# Reading a nanobody's interface with AseR, one mutation at a time

The nanobody in this walkthrough covers a mixed surface on the HTH-type transcriptional repressor AseR. Helices present lysines, small polar groups and aliphatic side chains, while the neighboring strands offer an isoleucine and two aromatic rings. CDR3 reaches across both parts, CDR2 lies against the strands and a helix end, and CDR1 and the framework add further contacts.

Target sequence: MGITKTEHFTEEQNELAILAKAIGHPARIAIIQHLIKVNSCICGDIVNELPLSQPTVSQHLKELKNAGLIKGNFEGNAICYCLNEEGFDKIKGFFEHINIYLENKKTQCC

Starting nanobody: EVQLVESGGGLVQPGGSLRLSCAASGYSVSDLDMGWYRQAPGKGREFVAAILFGGDTFYADSVKGRFTISRDNSKNTVYLQMNSLRAEDTAVYYCAAADIGRAEFDYWGQGTQVTVSS

Here is the predicted structure of the unmutated complex.
């Protein structure tokens, strides 16, 4: 490997890889699913929602924030965490494209 | 263990400026949500400013436009630049920190006195 991965690939491919890597952990999937379930920001301690230590939860939150998938907010005197919905647009589109391809293959004869 | 040490307080005239520093040890400030609170005699502790992981900043309405919170990761220090100081800013100022994912600040410094008086 004589050159960086980013130089070999399109900006879109690199951005999708960053997003996929950030999502690609069971703890981070659990965090995202919990934020979806509550349908708002979490203004309580997220560690209470996961079977993980505080340092581990903090590391997963950093990975999601660095990828632009969550954002922090400050409400009242509480630190809150929310999905950054715009951050999912590119990976949502990528999976929709795959789905369209797969559905088209099912309807094609030979 | 996170330890926070404030400095930079003092006596200043109305309209003056001070910069408070909060030096952290035991943990990197880039890995914490950080904030400043203040407490005037006979009053409860009042939020002043916060800087969250990723750099987002928040301010109490009473200090917006006059105070700026910032972070210097190389010095492991958070600052509160206080401009256009008023008598009502007189208080003990506390640095606070939380692990990312905590809703409330759990780590507190000893406080530094700011007195705004002519």
């Amino acid at each position: 490997m004589g050159i960086t991965k980013t130089e070999h690939f399109t900006e879109e491919q690199n951005e999708l890889a960053i997003l996929a890597k950030a999502i690609g952990h069971p703890a981070r999937i659990a965090i995202i699913q919990h934020l979806i379930k509550v349908n708002s920001c979490i203004c309580g301690d997220i560690v209470n929602e996961l079977p993980l230590s505080q340092p581990t939860v903090s590391q997963h939150l950093k990975e999601l924030k660095n990828a632009g998938l969550i954002k922090g907010n400050f409400e009242g005197n509480a630190i809150c965490y929310c999905l950054n919905e715009e951050g999912f647009d590119k990976i949502k589109g990528f999976f929709e494209h795959i789905n369209i391809y797969l559905e088209n293959k099912k309807t094609q004869c030979c | 263990e996170v330890q926070l040490v404030e400095s930079g307080g003092g006596l200043v005239q109305p309209g003056g400026s001070l910069r408070l520093s909060c030096a952290a040890s035991g943990y990197s400030v880039s890995d914490l949500d950080m904030g400043w609170y203040r407490q005037a005699p006979g009053k409860g502790r009042e939020f002043v400013a916060a800087i969250l992981f990723g750099g987002d900043t928040f301010y109490a309405d009473s200090v917006k436009g006059r105070f700026t919170i910032s972070r210097d990761n190389s010095k492991n220090t958070v600052y509160l630049q206080m401009n256009s100081l008023r008598a009502e800013d007189t208080a003990v100022y506390y640095c606070a920190a939380a692990d990312i994912g905590r809703a409330e600040f759990d780590y507190w410094g000893q406080g530094t006195q700011v007195t705004v008086s002519s």

Nothing here was measured: all structures and effects on binding are a model's predictions. Residues are numbered sequentially along each chain, not by an antibody scheme. Each mutant is made from the running best and compared with it.

## 1. D33->F

Swapped into the starting design, D33->F in CDR1 impairs predicted binding. The aspartate rests against target I79 and hydrogen-bonds to target Y81. Phenylalanine touches both but cannot make that bond, and binder F53 shifts from target K62 and N66 toward I70, K71 and G72. The lost bond, the added bulk or both may be responsible.

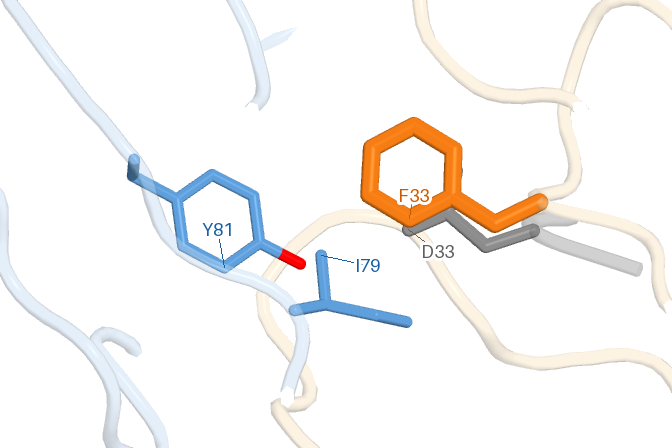
Binder D33->F beside target I79 and Y81, with the old side chain gray, the new one orange and target residues blue. These views use one predicted model apiece and draw its polar contacts as dashes; the text follows the consensus of the predictions, so the two can differ.

## 2. F58->L

With F58->L in CDR2, predicted binding suffers badly. The phenylalanine lies against target N73 and F74, whereas the leucine mutant cannot be placed reliably on AseR. Leucine is also hydrophobic, so the ring's size and flat face probably matter here.

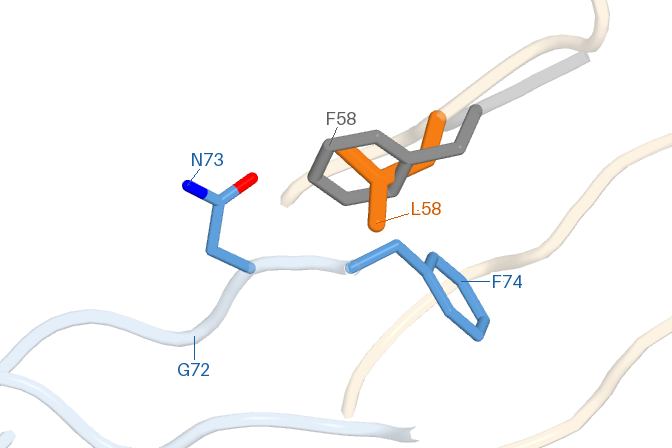
Binder F58->L with target G72, N73 and F74.

## 3. F53->G

Modelled binding under F53->G, also in CDR2, is severely impaired. The ring originally leans on target K62, K65 and N66; lysines, though charged at the tip, have hydrocarbon stems that suit such packing. The mutant finds no convincing bound position, plausibly because glycine removes that packing and loosens the loop.

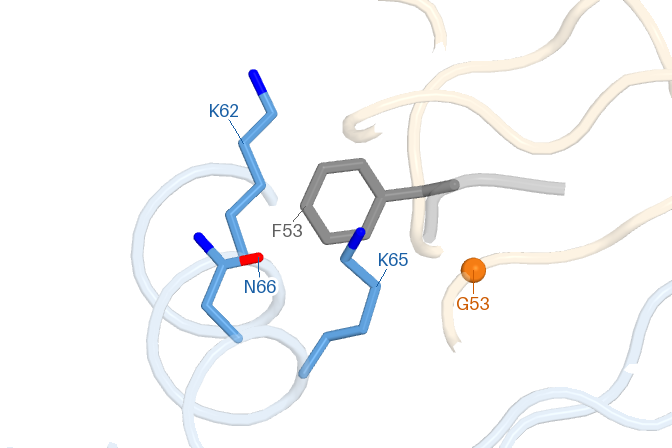
Binder F53->G with target K62, K65 and N66.

## 4. E104->P

The bottom line on E104->P in CDR3 is poorer predicted binding. The glutamate only grazes target D45, and proline makes no lasting contact. Elsewhere, new hydrogen bonds appear, but the losses include the salt bridge from binder D31 to target K62. Proline restricts the backbone, which may disturb the fit at a distance.

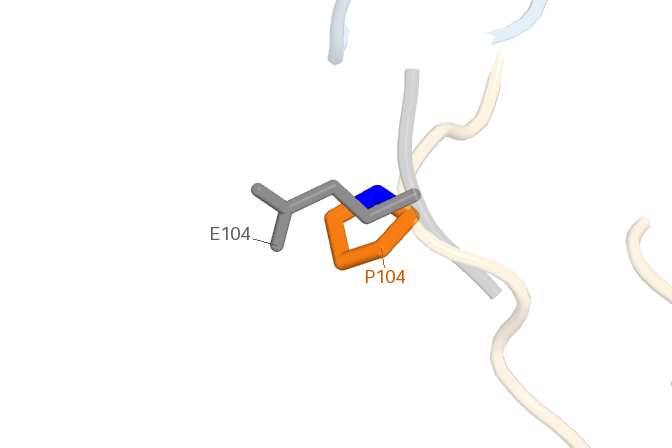
Binder E104->P, with no target residue near enough to draw.

## 5. D99->Y

The binder bearing D99->Y in CDR3 is predicted to outperform the running best. Both side chains sit against target Q54, while binder F53 trades target N66 for Y81. Tyrosine may give the glutamine a broader, uncharged surface to rest on. This mutant replaces the starting design as the running best.

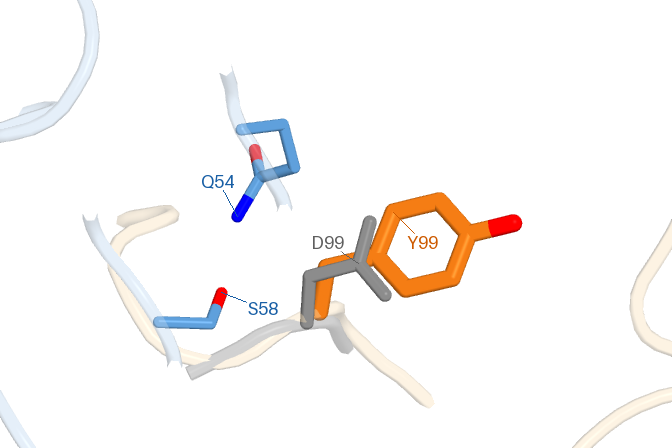
Binder D99->Y with target Q54 and S58.

## 6. G101->D

The G101->D mutant is expected to bind far less strongly. This CDR3 glycine uses its backbone to hydrogen-bond with target Y81 and the backbone of target I46. With aspartate, no dependable complex emerges. Such a close approach probably leaves little room for a side chain, especially a charged one among hydrophobic neighbors.

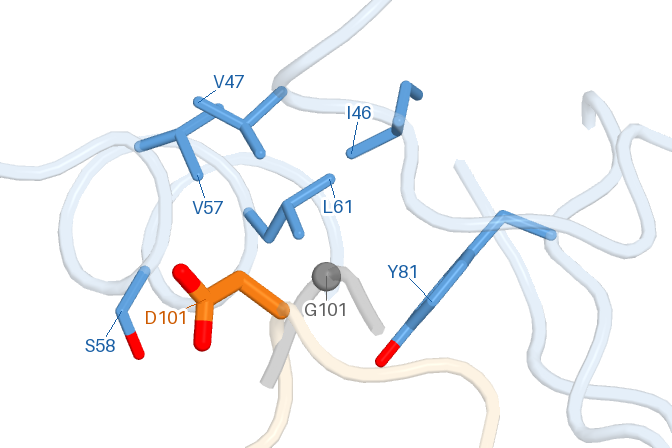
Binder G101->D with target I46, V47, V57, S58, L61 and Y81.

## 7. I100->H

Introduced into the running best, I100->H in CDR3 weakens computed binding. Isoleucine nestles against target S58, L61 and K62, and its backbone bonds to target Q54 and S58. Histidine loses the L61 contact and the S58 bond, suggesting that a flat, polar ring fits this helix less well than a branched hydrocarbon.

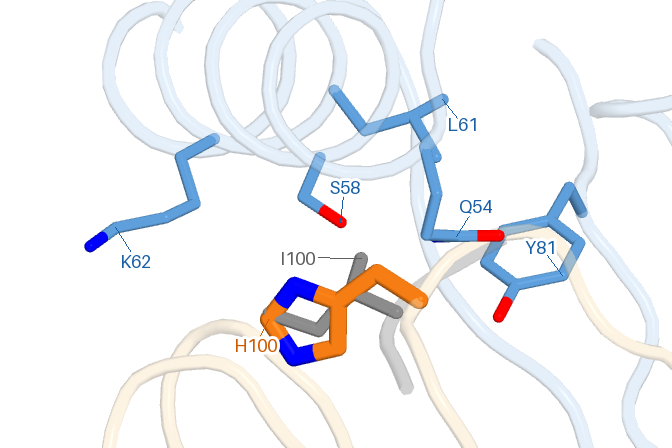
Binder I100->H with target Q54, S58, L61, K62 and Y81.

## 8. D106->T

As for D106->T in CDR3, predicted binding improves. Neither residue holds a steady contact with AseR, so the effect seems indirect. Binder R102 gains packing with target V47 and a hydrogen bond to target Q54, and binder F53 reaches target G72. A change in loop shape or charge could underlie this. The mutation joins D99->Y in the running best.

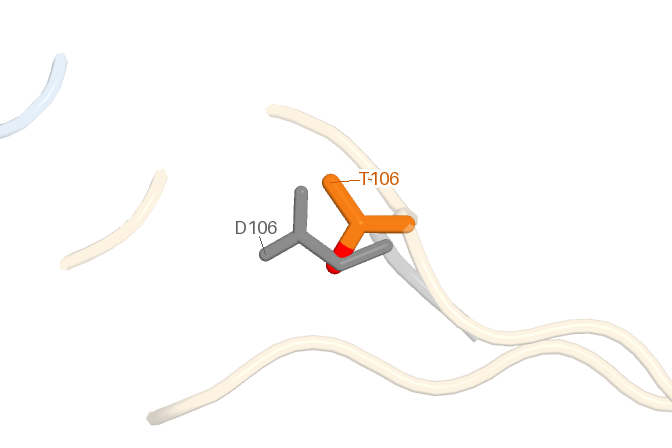
Binder D106->T, with no target residue within drawing range.

## 9. F53->Q

Under F53->Q, predicted binding is impaired. By now the ring contacts target L61, K62, K65, I70, G72 and Y81. Glutamine offers only a backbone hydrogen bond to K65, and binder D56 loses its salt bridge to that lysine. A polar amide apparently cannot replace the ring on this largely nonpolar patch.

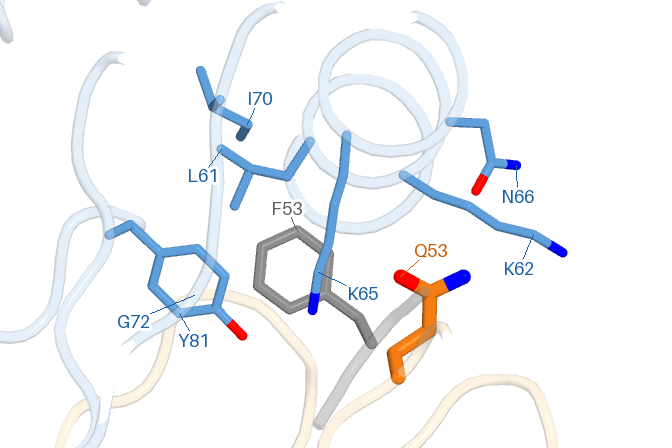
Binder F53->Q with target L61, K62, K65, N66, I70, G72 and Y81.

## 10. D33->N

The verdict on D33->N is improved predicted binding. Asparagine keeps both the packing against target I79 and the hydrogen bond to target Y81, so the contacts alone do not explain the gain. A neutral amide may cost less to bury than a carboxylate, while retaining the bond that phenylalanine loses. The running best takes up this mutation too.

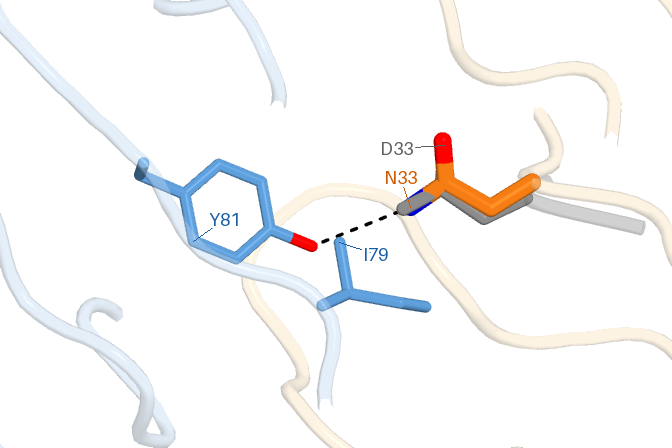
Binder D33->N with target I79 and Y81.

## 11. G101->V

The binder carrying G101->V underperforms the running best in the model. Valine adds packing against target I46, V47, Q54, V57 and S58. However, of glycine's backbone hydrogen bonds to target I46, V47 and Y81, only the first survives. The extra packing seems not to repay the disturbed backbone fit.

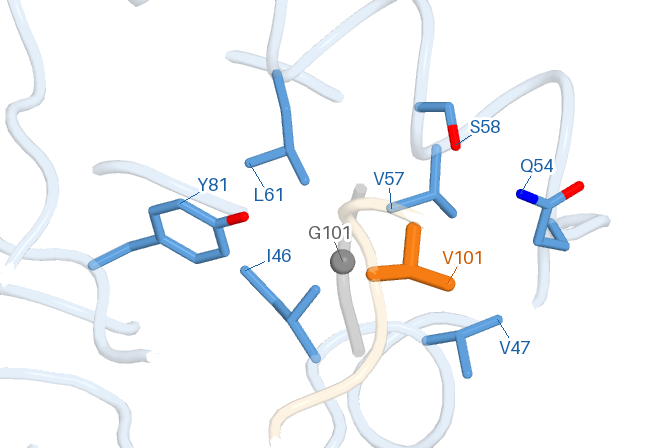
Binder G101->V with target I46, V47, Q54, V57, S58, L61 and Y81.

## 12. I100->R

The I100->R mutant is predicted to bind much more weakly. Arginine gives up isoleucine's contacts along the helix and merely brushes target P55. The whole nanobody shifts, separating binder D31 from target K62 and binder N33 from target I79 and Y81. A long, positive side chain is probably ill-suited to a site beside target L61 and K62.

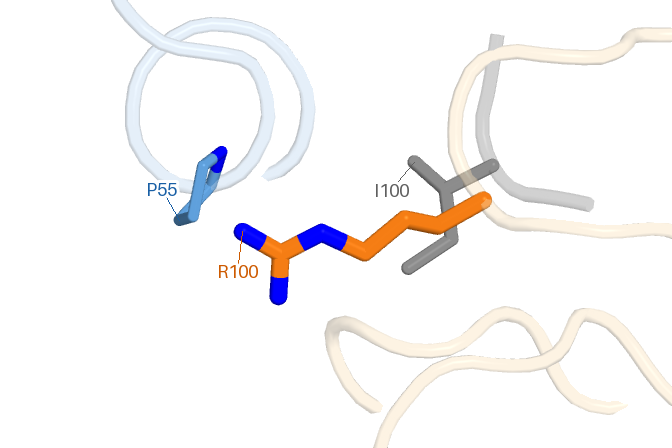
Binder I100->R near target P55, with the old binder laid onto the new pose.

## 13. R102->Y

Placed in the running best, R102->Y in CDR3 leaves predicted binding about the same. Tyrosine loses arginine's salt bridge to target D45 and hydrogen bond to target Q54, but lies against both residues and target V47, and keeps the backbone bond to target Y81. Ring packing may offset the polar losses. The running best retains arginine.

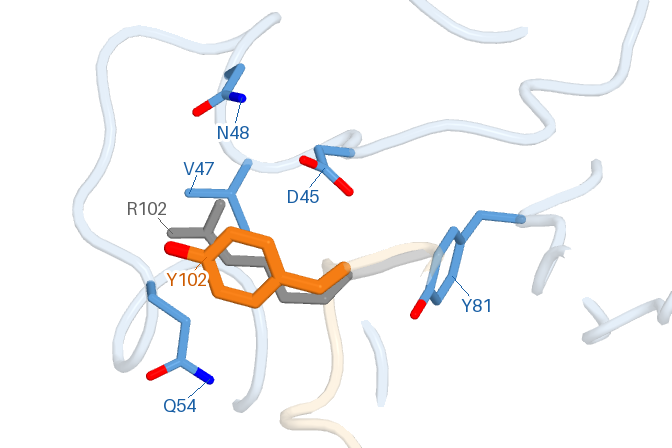
Binder R102->Y with target D45, V47, N48, Q54 and Y81.

## 14. L52->I

With L52->I in CDR2, computed binding is essentially unaffected. Leucine touches target G72, N73 and I79, while isoleucine reaches only G72, and binder F53 lets go of target L61. The contacts do not show why these losses cost so little. Leucine stays.

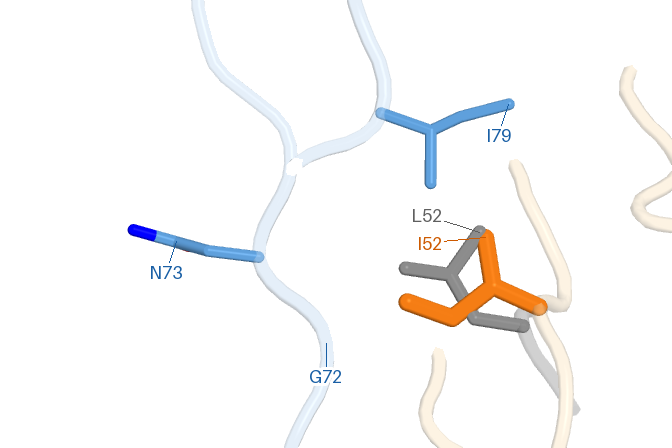
Binder L52->I with target G72, N73 and I79.

## 15. F53->R

Predicted binding under F53->R is greatly impaired. Phenylalanine sits among target L61, K65, I70, G72 and Y81, but the arginine mutant yields no trustworthy placement. As with glycine and glutamine, losing the ring is a likely cause, and positive charge near the target's lysines may add to it.

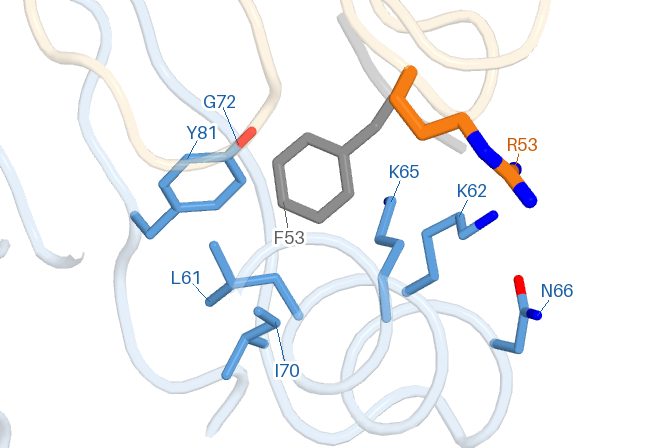
Binder F53->R with target L61, K62, K65, N66, I70, G72 and Y81.

## 16. A103->I

The upshot of A103->I in CDR3 is far poorer predicted binding. Alanine tucks against target G44, with backbone hydrogen bonds to target D45 and I79. Isoleucine adds packing with target C43, D45 and A78 but loses the D45 bond, and binder G101 loses its backbone bond to target V47. The larger side chain probably wedges the loop out of position.

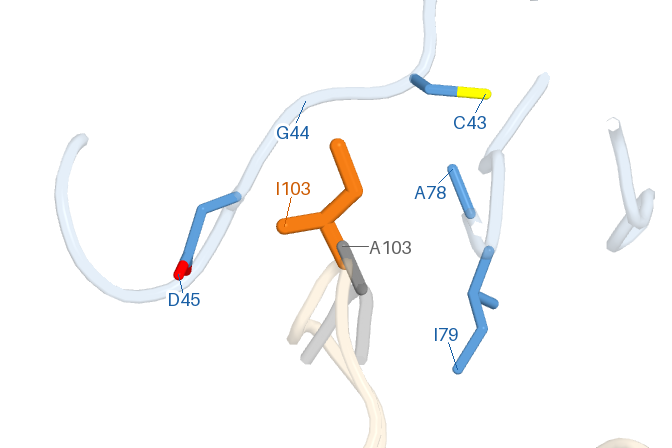
Binder A103->I with target C43, G44, D45, A78 and I79.

## The resulting design

The overall best carries D33->N, D99->Y and D106->T, and is predicted to bind far better than the starting nanobody.

Final sequence: EVQLVESGGGLVQPGGSLRLSCAASGYSVSDLNMGWYRQAPGKGREFVAAILFGGDTFYADSVKGRFTISRDNSKNTVYLQMNSLRAEDTAVYYCAAAYIGRAEFTYWGQGTQVTVSS

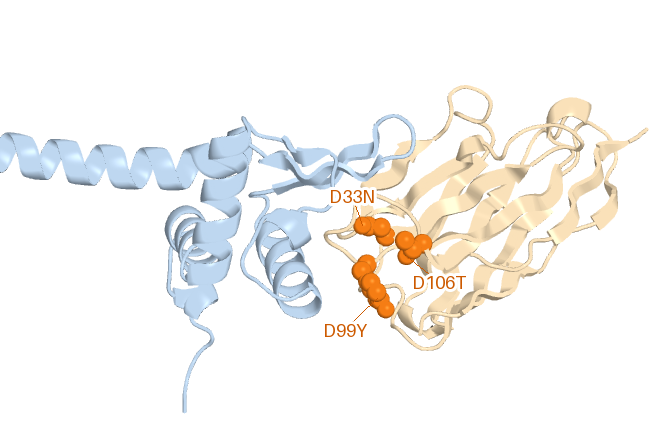
The whole final complex, with AseR pale blue, the nanobody pale orange and the side chains from D33->N, D99->Y and D106->T as orange spheres.

## What AseR wants from a binder

The predictions favor a CDR3 whose backbone lies close enough to hydrogen-bond with target D45, I46, V47, I79 and Y81. That goes with glycine at binder position 101 and alanine at 103, alongside a hydrophobic isoleucine at 100 against the helix. In CDR2, they favor aromatic rings: binder F53 on the patch around target L61, I70 and Y81, and binder F58 against target F74.

Binder position 33 does best with a small, neutral hydrogen-bonding group, while tyrosine at 99 and threonine at 106 are preferred to aspartate. All three gains remove a negative charge, though charge is not isolated as the cause. There is some latitude at binder positions 52 and 102, which accept isoleucine and tyrosine respectively.

The predictions argue against added bulk at binder positions 101 and 103, polar or charged replacements at 53 and 100, proline at 104, and the loss of either CDR2 ring. Above all, they warn against trading well-placed hydrogen bonds along the CDR3 backbone for extra packing.